Designing a minibinder against a bacterial DUF1272 domain-containing protein

The binder covers a largely acidic surface of this DUF1272 domain-containing protein, formed by a short helix, a neighboring cysteine-bearing loop and a stretch of loop near the C terminus. All structures and outcomes here are computed, and no binding has been tested in the laboratory.

Target sequence: MSPAPIPSATATRWPERSRSMLELRPNCECCDRDLPPASPDARICTFECTFCADCTDEILGGICPNCGGNLVARPIRPAGALLRHPPSSQRVLKTNGCPSEAR

Starting binder, 93 residues: DFFKEKYKNASIKELFKAFKQVLKEAGAAGQERNLMTILIRYKHGREKGTMSPEDLRKNVEAFLKENGIPEDKAAELRALREVFIIRVRKDLQ

Folding the sequences together gives this model.
């Protein structure tokens, strides 16, 4: 069971943080492969859900299972920018793999 | 045997395609995503050193049983599984 979004008339989707920067997530949500910031294999949707190329190609057909949008290659953050804007360390993994039928 | 020789030099992508084709022939195309998840997690688990060939064998056997795969097609999927184990090992070297 996925946690429901917290309902609030004034809440943002990501409480507490400014959302001015692309979030670099550490792993594929389907298979848990590590996807460090320099990895050419990371694919993301518009909401930054993150998947590896294998899962994107072989399971998802280029479509994010969370939002239904397309998956595209994740931009590589230059090393200098990583010092100021480090990647996320929070791992997300779908218990039953992809797709999102784990609801 | 002949089936094993046919795929001896197949790439990982070609093996994925072969697995999908055998599932389709078995009337189990609806279970493609589940089998691909098992295979892809094995490939990456071997990269990390967290999975062994026996883990894949166990997971594929459970898949075959849960989905009632006909015996002739189950044999084909087992053969592909063994070729896949070999190819993943080679790609890591």

At the start, helix 3 of the binder lies across target C31, D54, C55 and I59, while helix 2 meets target D57 and E58. Each round makes substitutions in the reference, meaning the best design so far, and is judged against it. Residues belong to the binder unless marked as the target's; both chains begin with an R33.

1. R33->M/R41->H/K43->Y ranks worse than the starting design. M33 stays against target P99 but leaves target I59, H41 loses the hydrogen bond to the backbone of target K94, and Y43 only grazes target D54, where lysine forms a salt bridge. Removing positive side chains from an acidic site is a plausible cost, though their separate shares are unknown.

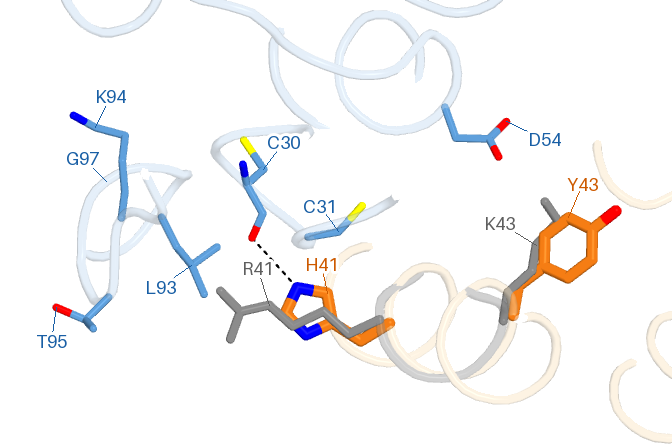
R41->H/K43->Y near target C30, C31, D54 and K94, with old side chains gray, new ones orange and target residues blue. In every panel, a dashed line is a polar contact in that particular model; the discussion ignores those that don't recur across predictions.

2. R41->S/E47->W comes out behind in the prediction. R41 donates hydrogen bonds to the backbone of target C30 and K94, whereas the short serine manages only a slight contact with target C31. W47 gives up the salt bridge to target R33 and finds no lasting partner. Either loss could account for the result.

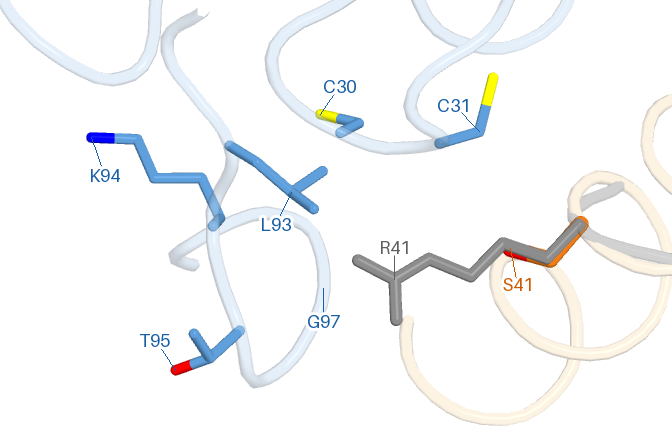
R41->S beside target C30, C31, L93 and K94.

3. K20->S/K48->Y is predicted to be strongly deleterious. In the reference, K20 pairs with target E58 and K48 with target D32, each lysine engaging both the acid and its backbone. The variant cannot be placed reliably on the target, so its contacts are unknown, but neither replacement has the charge to keep those salt bridges.

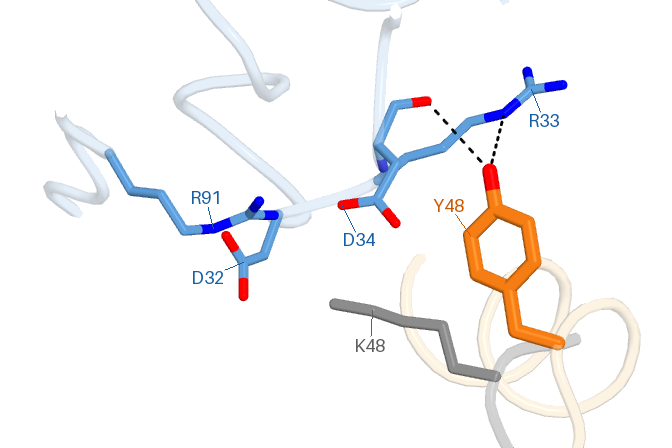
K48->Y with target D32, R33, D34 and R91.

4. For F16->Y/H44->N, the predicted effect is negative. Y16 rests against target E58 just as phenylalanine does. N44 keeps contact with target R33 but loses target C31 and D54, including the hydrogen bond to the latter. This points to the loss of the histidine, whose ring can pack and hydrogen-bond at once, as the likelier cause.

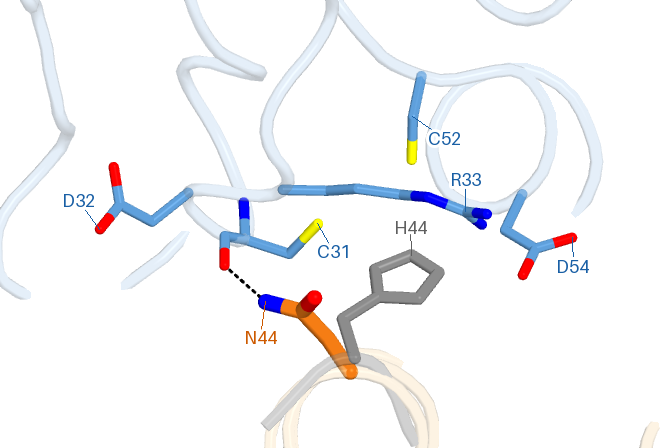
H44->N among target C31, R33, C52 and D54.

5. I40->Y/R41->A ranks far worse. I40 sits at the center of the site, touching target C31, D54, C55, E58 and I59; tyrosine loses the cysteines, and A41 cannot make arginine's hydrogen bonds. T37 gains contacts with target G97 and C98, but K13 and F16 let go of the target helix. The bulky ring may be shifting the binder.

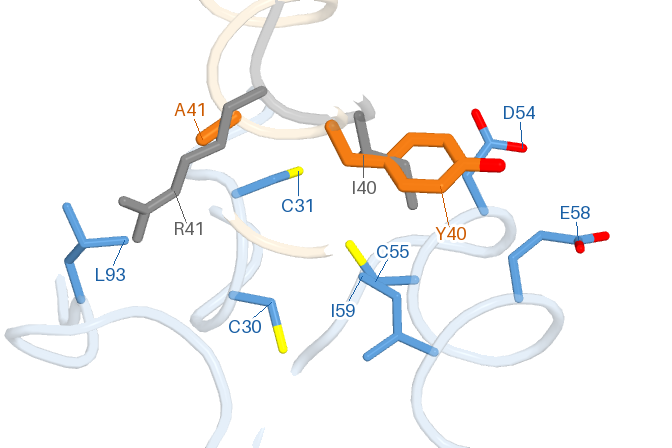
I40->Y/R41->A with target C30, C31, C55, E58 and I59.

6. I40->F/E47->Q falls far behind in the prediction, and no dependable bound arrangement emerges. Phenylalanine is still hydrophobic but may be too large for the space beside target C55 and I59. Neutral glutamine also removes the charge that pairs with target R33, so the ring cannot take the blame alone.

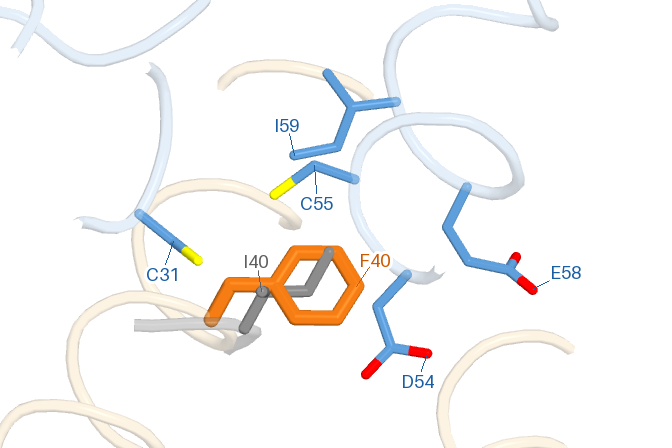
I40->F facing target C31, D54, C55, E58 and I59.

7. R33->L/K48->L has a strongly negative predicted effect. The original side chains hydrogen-bond to the backbone of target I59 and D32, respectively, and K48 also forms a salt bridge with that aspartate. Leucine can do neither job, which may be why the binder's position becomes uncertain.

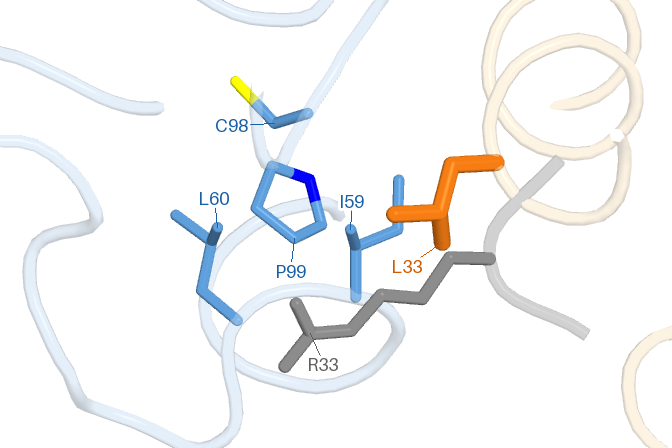
R33->L near target I59, L60, C98 and P99.

8. With I40->E/E47->D, the design ranks much worse and has no trustworthy modelled complex. E40 would put a negative charge next to target D54 and E58, where isoleucine supplies nonpolar packing, so repulsion is a reasonable inference. D47 keeps its charge but has less reach toward target R33.

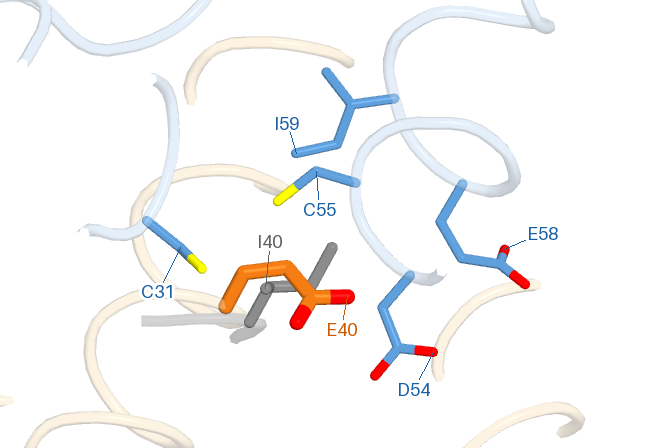
I40->E beside target D54, C55, E58 and I59.

9. I40->T/E47->R is predicted to be highly deleterious, again leaving the binding geometry unresolved. Threonine offers the central patch less nonpolar surface, and R47 would face target R33 with a like charge in place of a salt bridge. The starting design is still the reference.

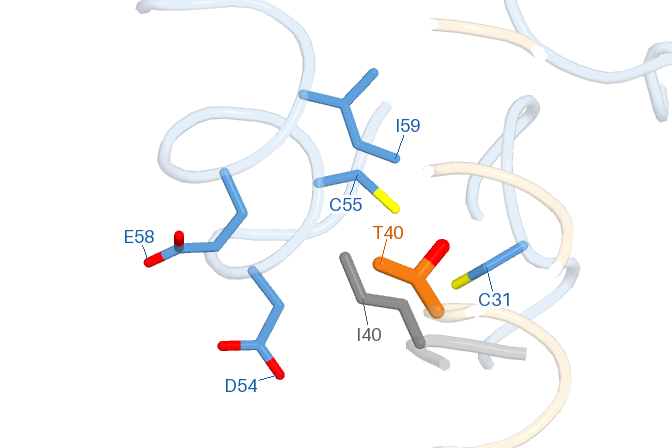
I40->T with target C31, D54, C55 and I59.

10. F2->Y/R33->Y comes out ahead in the prediction and becomes the reference. Position 2, in helix 1, has no persistent target contact before or after. Y33 lies against target I59 but lacks arginine's backbone hydrogen bond and its contact with target P99. Elsewhere, K48 loses both its salt bridge to target D32 and its unfavorable closeness to target R91. These contacts do not readily explain the gain.

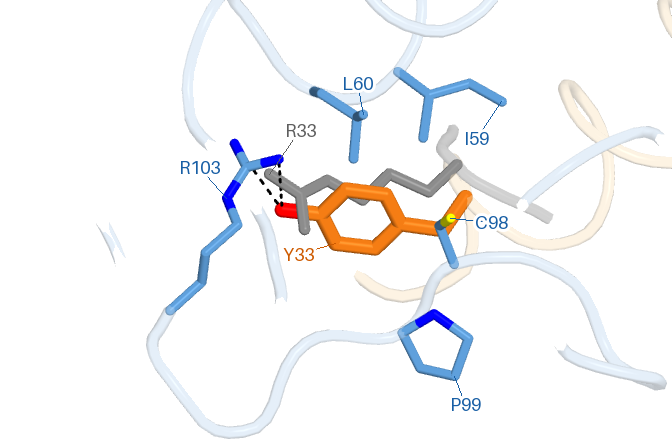
R33->Y near target I59, C98, P99 and R103.

11. F16->Y/I40->L/K90->R is predicted to be beneficial, and all three substitutions carry forward. L40 touches target D54, C55 and I59, a narrower footprint than isoleucine's. R41 now reaches target L93, and K48 regains its salt bridge and backbone hydrogen bond with target D32. Y16 stays on target E58, and position 90 in helix 5 remains outside the interface. Leucine's different branching may let helix 3 settle better, but its effect is not isolated.

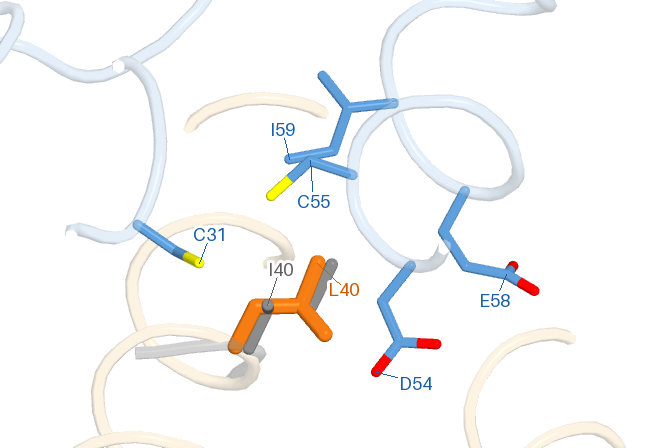
I40->L facing target C31, D54, C55, E58 and I59.

12. L40->Y/K43->S ranks far worse than the new reference, with no reliable placement on the target. Serine cannot keep the salt bridge from K43 to target D54, and tyrosine replaces the leucine that packs against that same residue. As in rounds 5 and 6, an aromatic ring at position 40 accompanies a large drop, which suggests limited room.

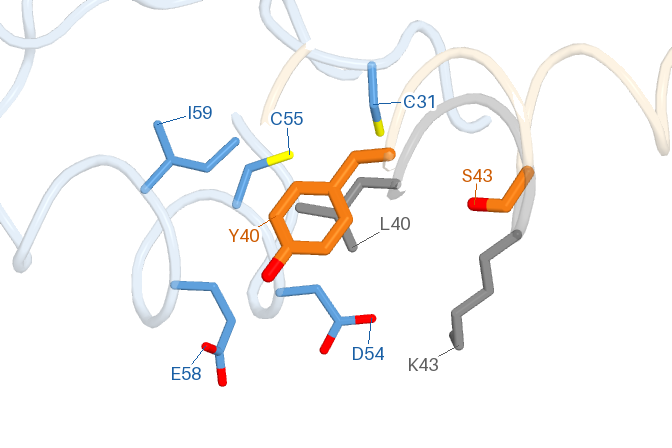
L40->Y/K43->S with target D54, C55, E58 and I59.

13. The predicted effect of N34->Q/I85->R is positive, making this design the reference. Neither position 34 in helix 3 nor position 85 in helix 5 holds a stable target contact, before or after. K48 gains a salt bridge to target D34, which could help, but the contacts do not show how either substitution would bring that about.

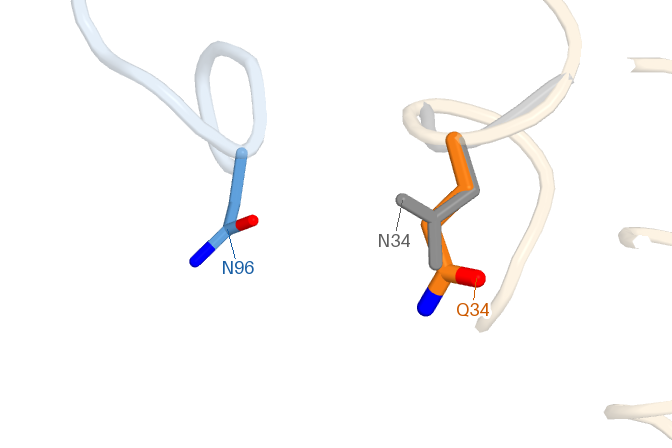
N34->Q shown with target N96.

14. Y16->F/Y33->R, which restores two starting residues, ranks worse. In the current reference, Y33 lies against target C98 and P99; arginine trades these for packing and a backbone hydrogen bond at target I59. Position 16 contacts target E58 either way. Aromatic rings often pack well against proline, so the lost loop contact may matter more than the added hydrogen bond.

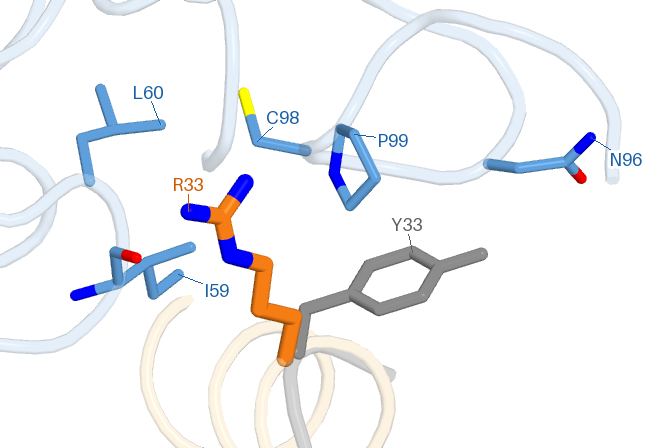
Y33->R near target I59, C98 and P99.

15. Y16->L/Y33->R/R89->Q comes out behind in the prediction. L16 still meets target E58, and position 89 in helix 5 stays out of steady contact. R33 hydrogen-bonds to the backbone of target I59 and S100 and touches target P99, but target C98 is lost. Added hydrogen bonds again bring no net benefit, and the loss of either tyrosine could be responsible.

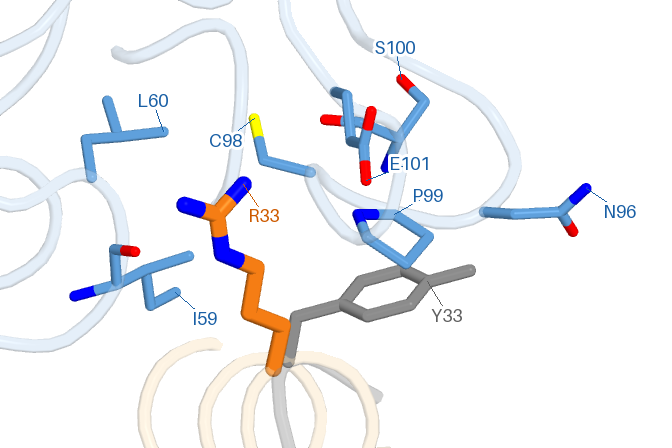
Y33->R with target I59, C98, P99 and S100.

16. For T37->I/L40->A/R41->Q, the predicted effect is strongly negative. I37 keeps the contact with target G97, but A40 only skims the central patch. Q41 retains hydrogen bonds to the backbone of target C30 and K94 while losing target T95 and L93. The bonds from K20 to target E58 and from H44 to target D54 also disappear, suggesting that an underfilled center loosens its surroundings.

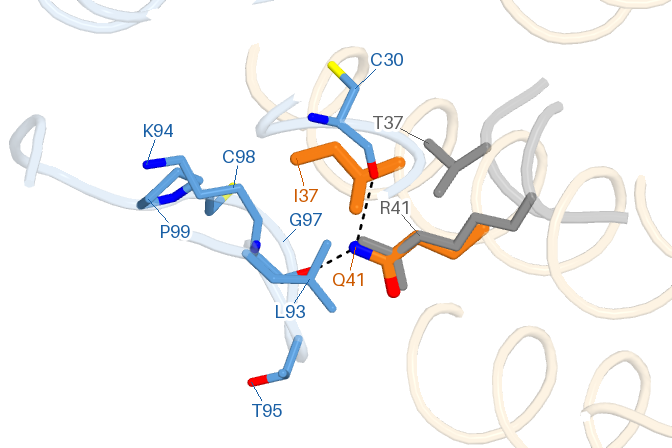
T37->I/R41->Q along target C30, L93, K94, T95 and G97.

17. Y33->R/L40->I ranks far worse, although both residues come from the starting design. I40 touches more of the target than leucine does, and Y16 gains a hydrogen bond to target D54. However, position 33 leaves target C98 and P99 for target I59 and S100, T37 leaves target G97, and K48 loses target D34. The larger drop than in round 14 hints that leucine suits this background better, though the variants also differ at position 16.

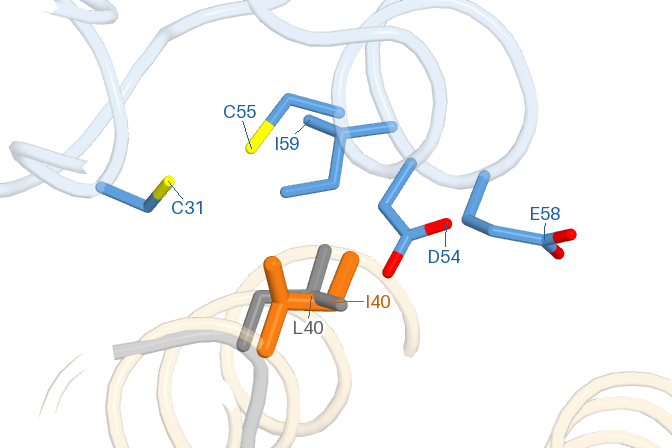
L40->I among target C31, D54, C55, E58 and I59.

18. E32->F/L40->I/R41->V is predicted to be strongly deleterious. F32, in helix 3, loses a marginal contact with target E58, and I40 again broadens the central footprint. V41 keeps only target C31, having no side-chain donor for backbone hydrogen bonds. K20 and H44 also lose hydrogen bonds to the target helix, and T37 leaves target G97. Losing arginine's link between the target loops probably contributes.

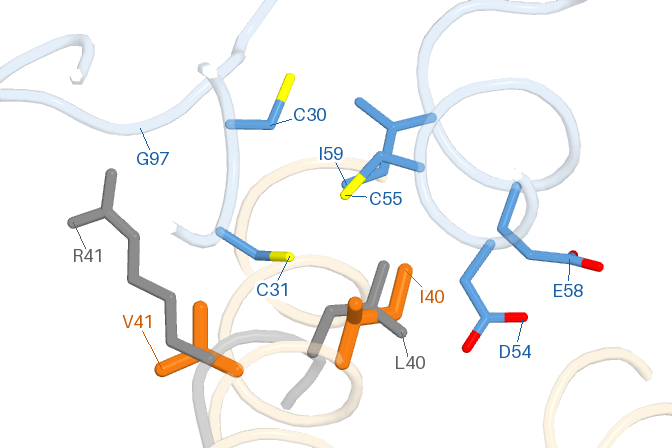
L40->I/R41->V with target C30, C31, C55, I59 and G97.

19. Y33->D/T37->I/H44->D comes out far behind in the prediction. D33 and I37 contact target I59 in place of target C98 and G97. D44 loses target C31 and D54 and sits near the like charge of target D32. The salt bridges from K43 and E47 vanish, as does the bond from R41 to target T95, while K13 gains a bridge to target D54. More negative charge seems poorly suited to this acidic surface.

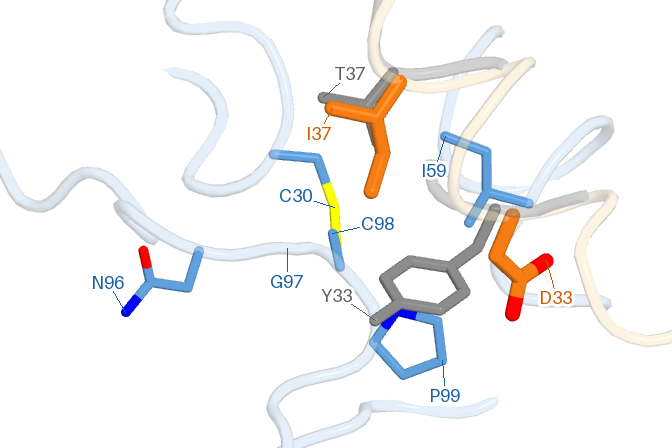
Y33->D/T37->I beside target I59, G97, C98 and P99.

The best design overall is the reference from round 13, carrying F2->Y/F16->Y/R33->Y/N34->Q/I40->L/I85->R/K90->R. It ranks far better than the start, and its interface is predicted with confidence.

Final binder: DYFKEKYKNASIKELYKAFKQVLKEAGAAGQEYQLMTILLRYKHGREKGTMSPEDLRKNVEAFLKENGIPEDKAAELRALREVFRIRVRRDLQ

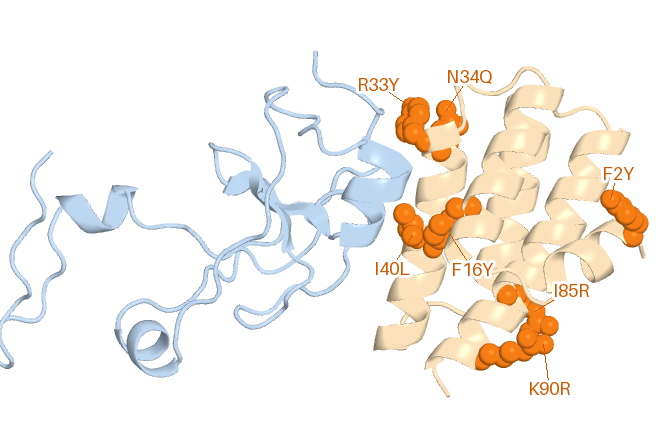
The whole final complex, with the target pale blue, the binder pale orange and side chains that differ from the start as orange spheres.

The predictions favor a helix with a compact nonpolar center and a polar, mostly positive rim. Since every round combines substitutions, preferences at single positions are inferences. The center is best served by a medium-sized aliphatic side chain, L40, against target D54, C55 and I59, with M36 also covering target I59. Next to it, the long R41 links the backbones of two target loops, and H44 combines ring packing with a hydrogen bond to target D54. Y33 and T37 cover target G97 to P99, and Y16 rests on target E58.

Around the rim, the favored design matches charges: K13 with target D57 and E58, K20 with target E58, K43 with target D54, K48 with target D32 and D34, and E47 with target R33. The substitutions at positions 2, 34, 85 and 90 accompany gains but have no demonstrated role in the interface. The predictions disfavor designs that put aromatic, very small, polar or acidic side chains at position 40, replace R41 or H44, break the rim's salt bridges, or add negative charge beside the target's acids.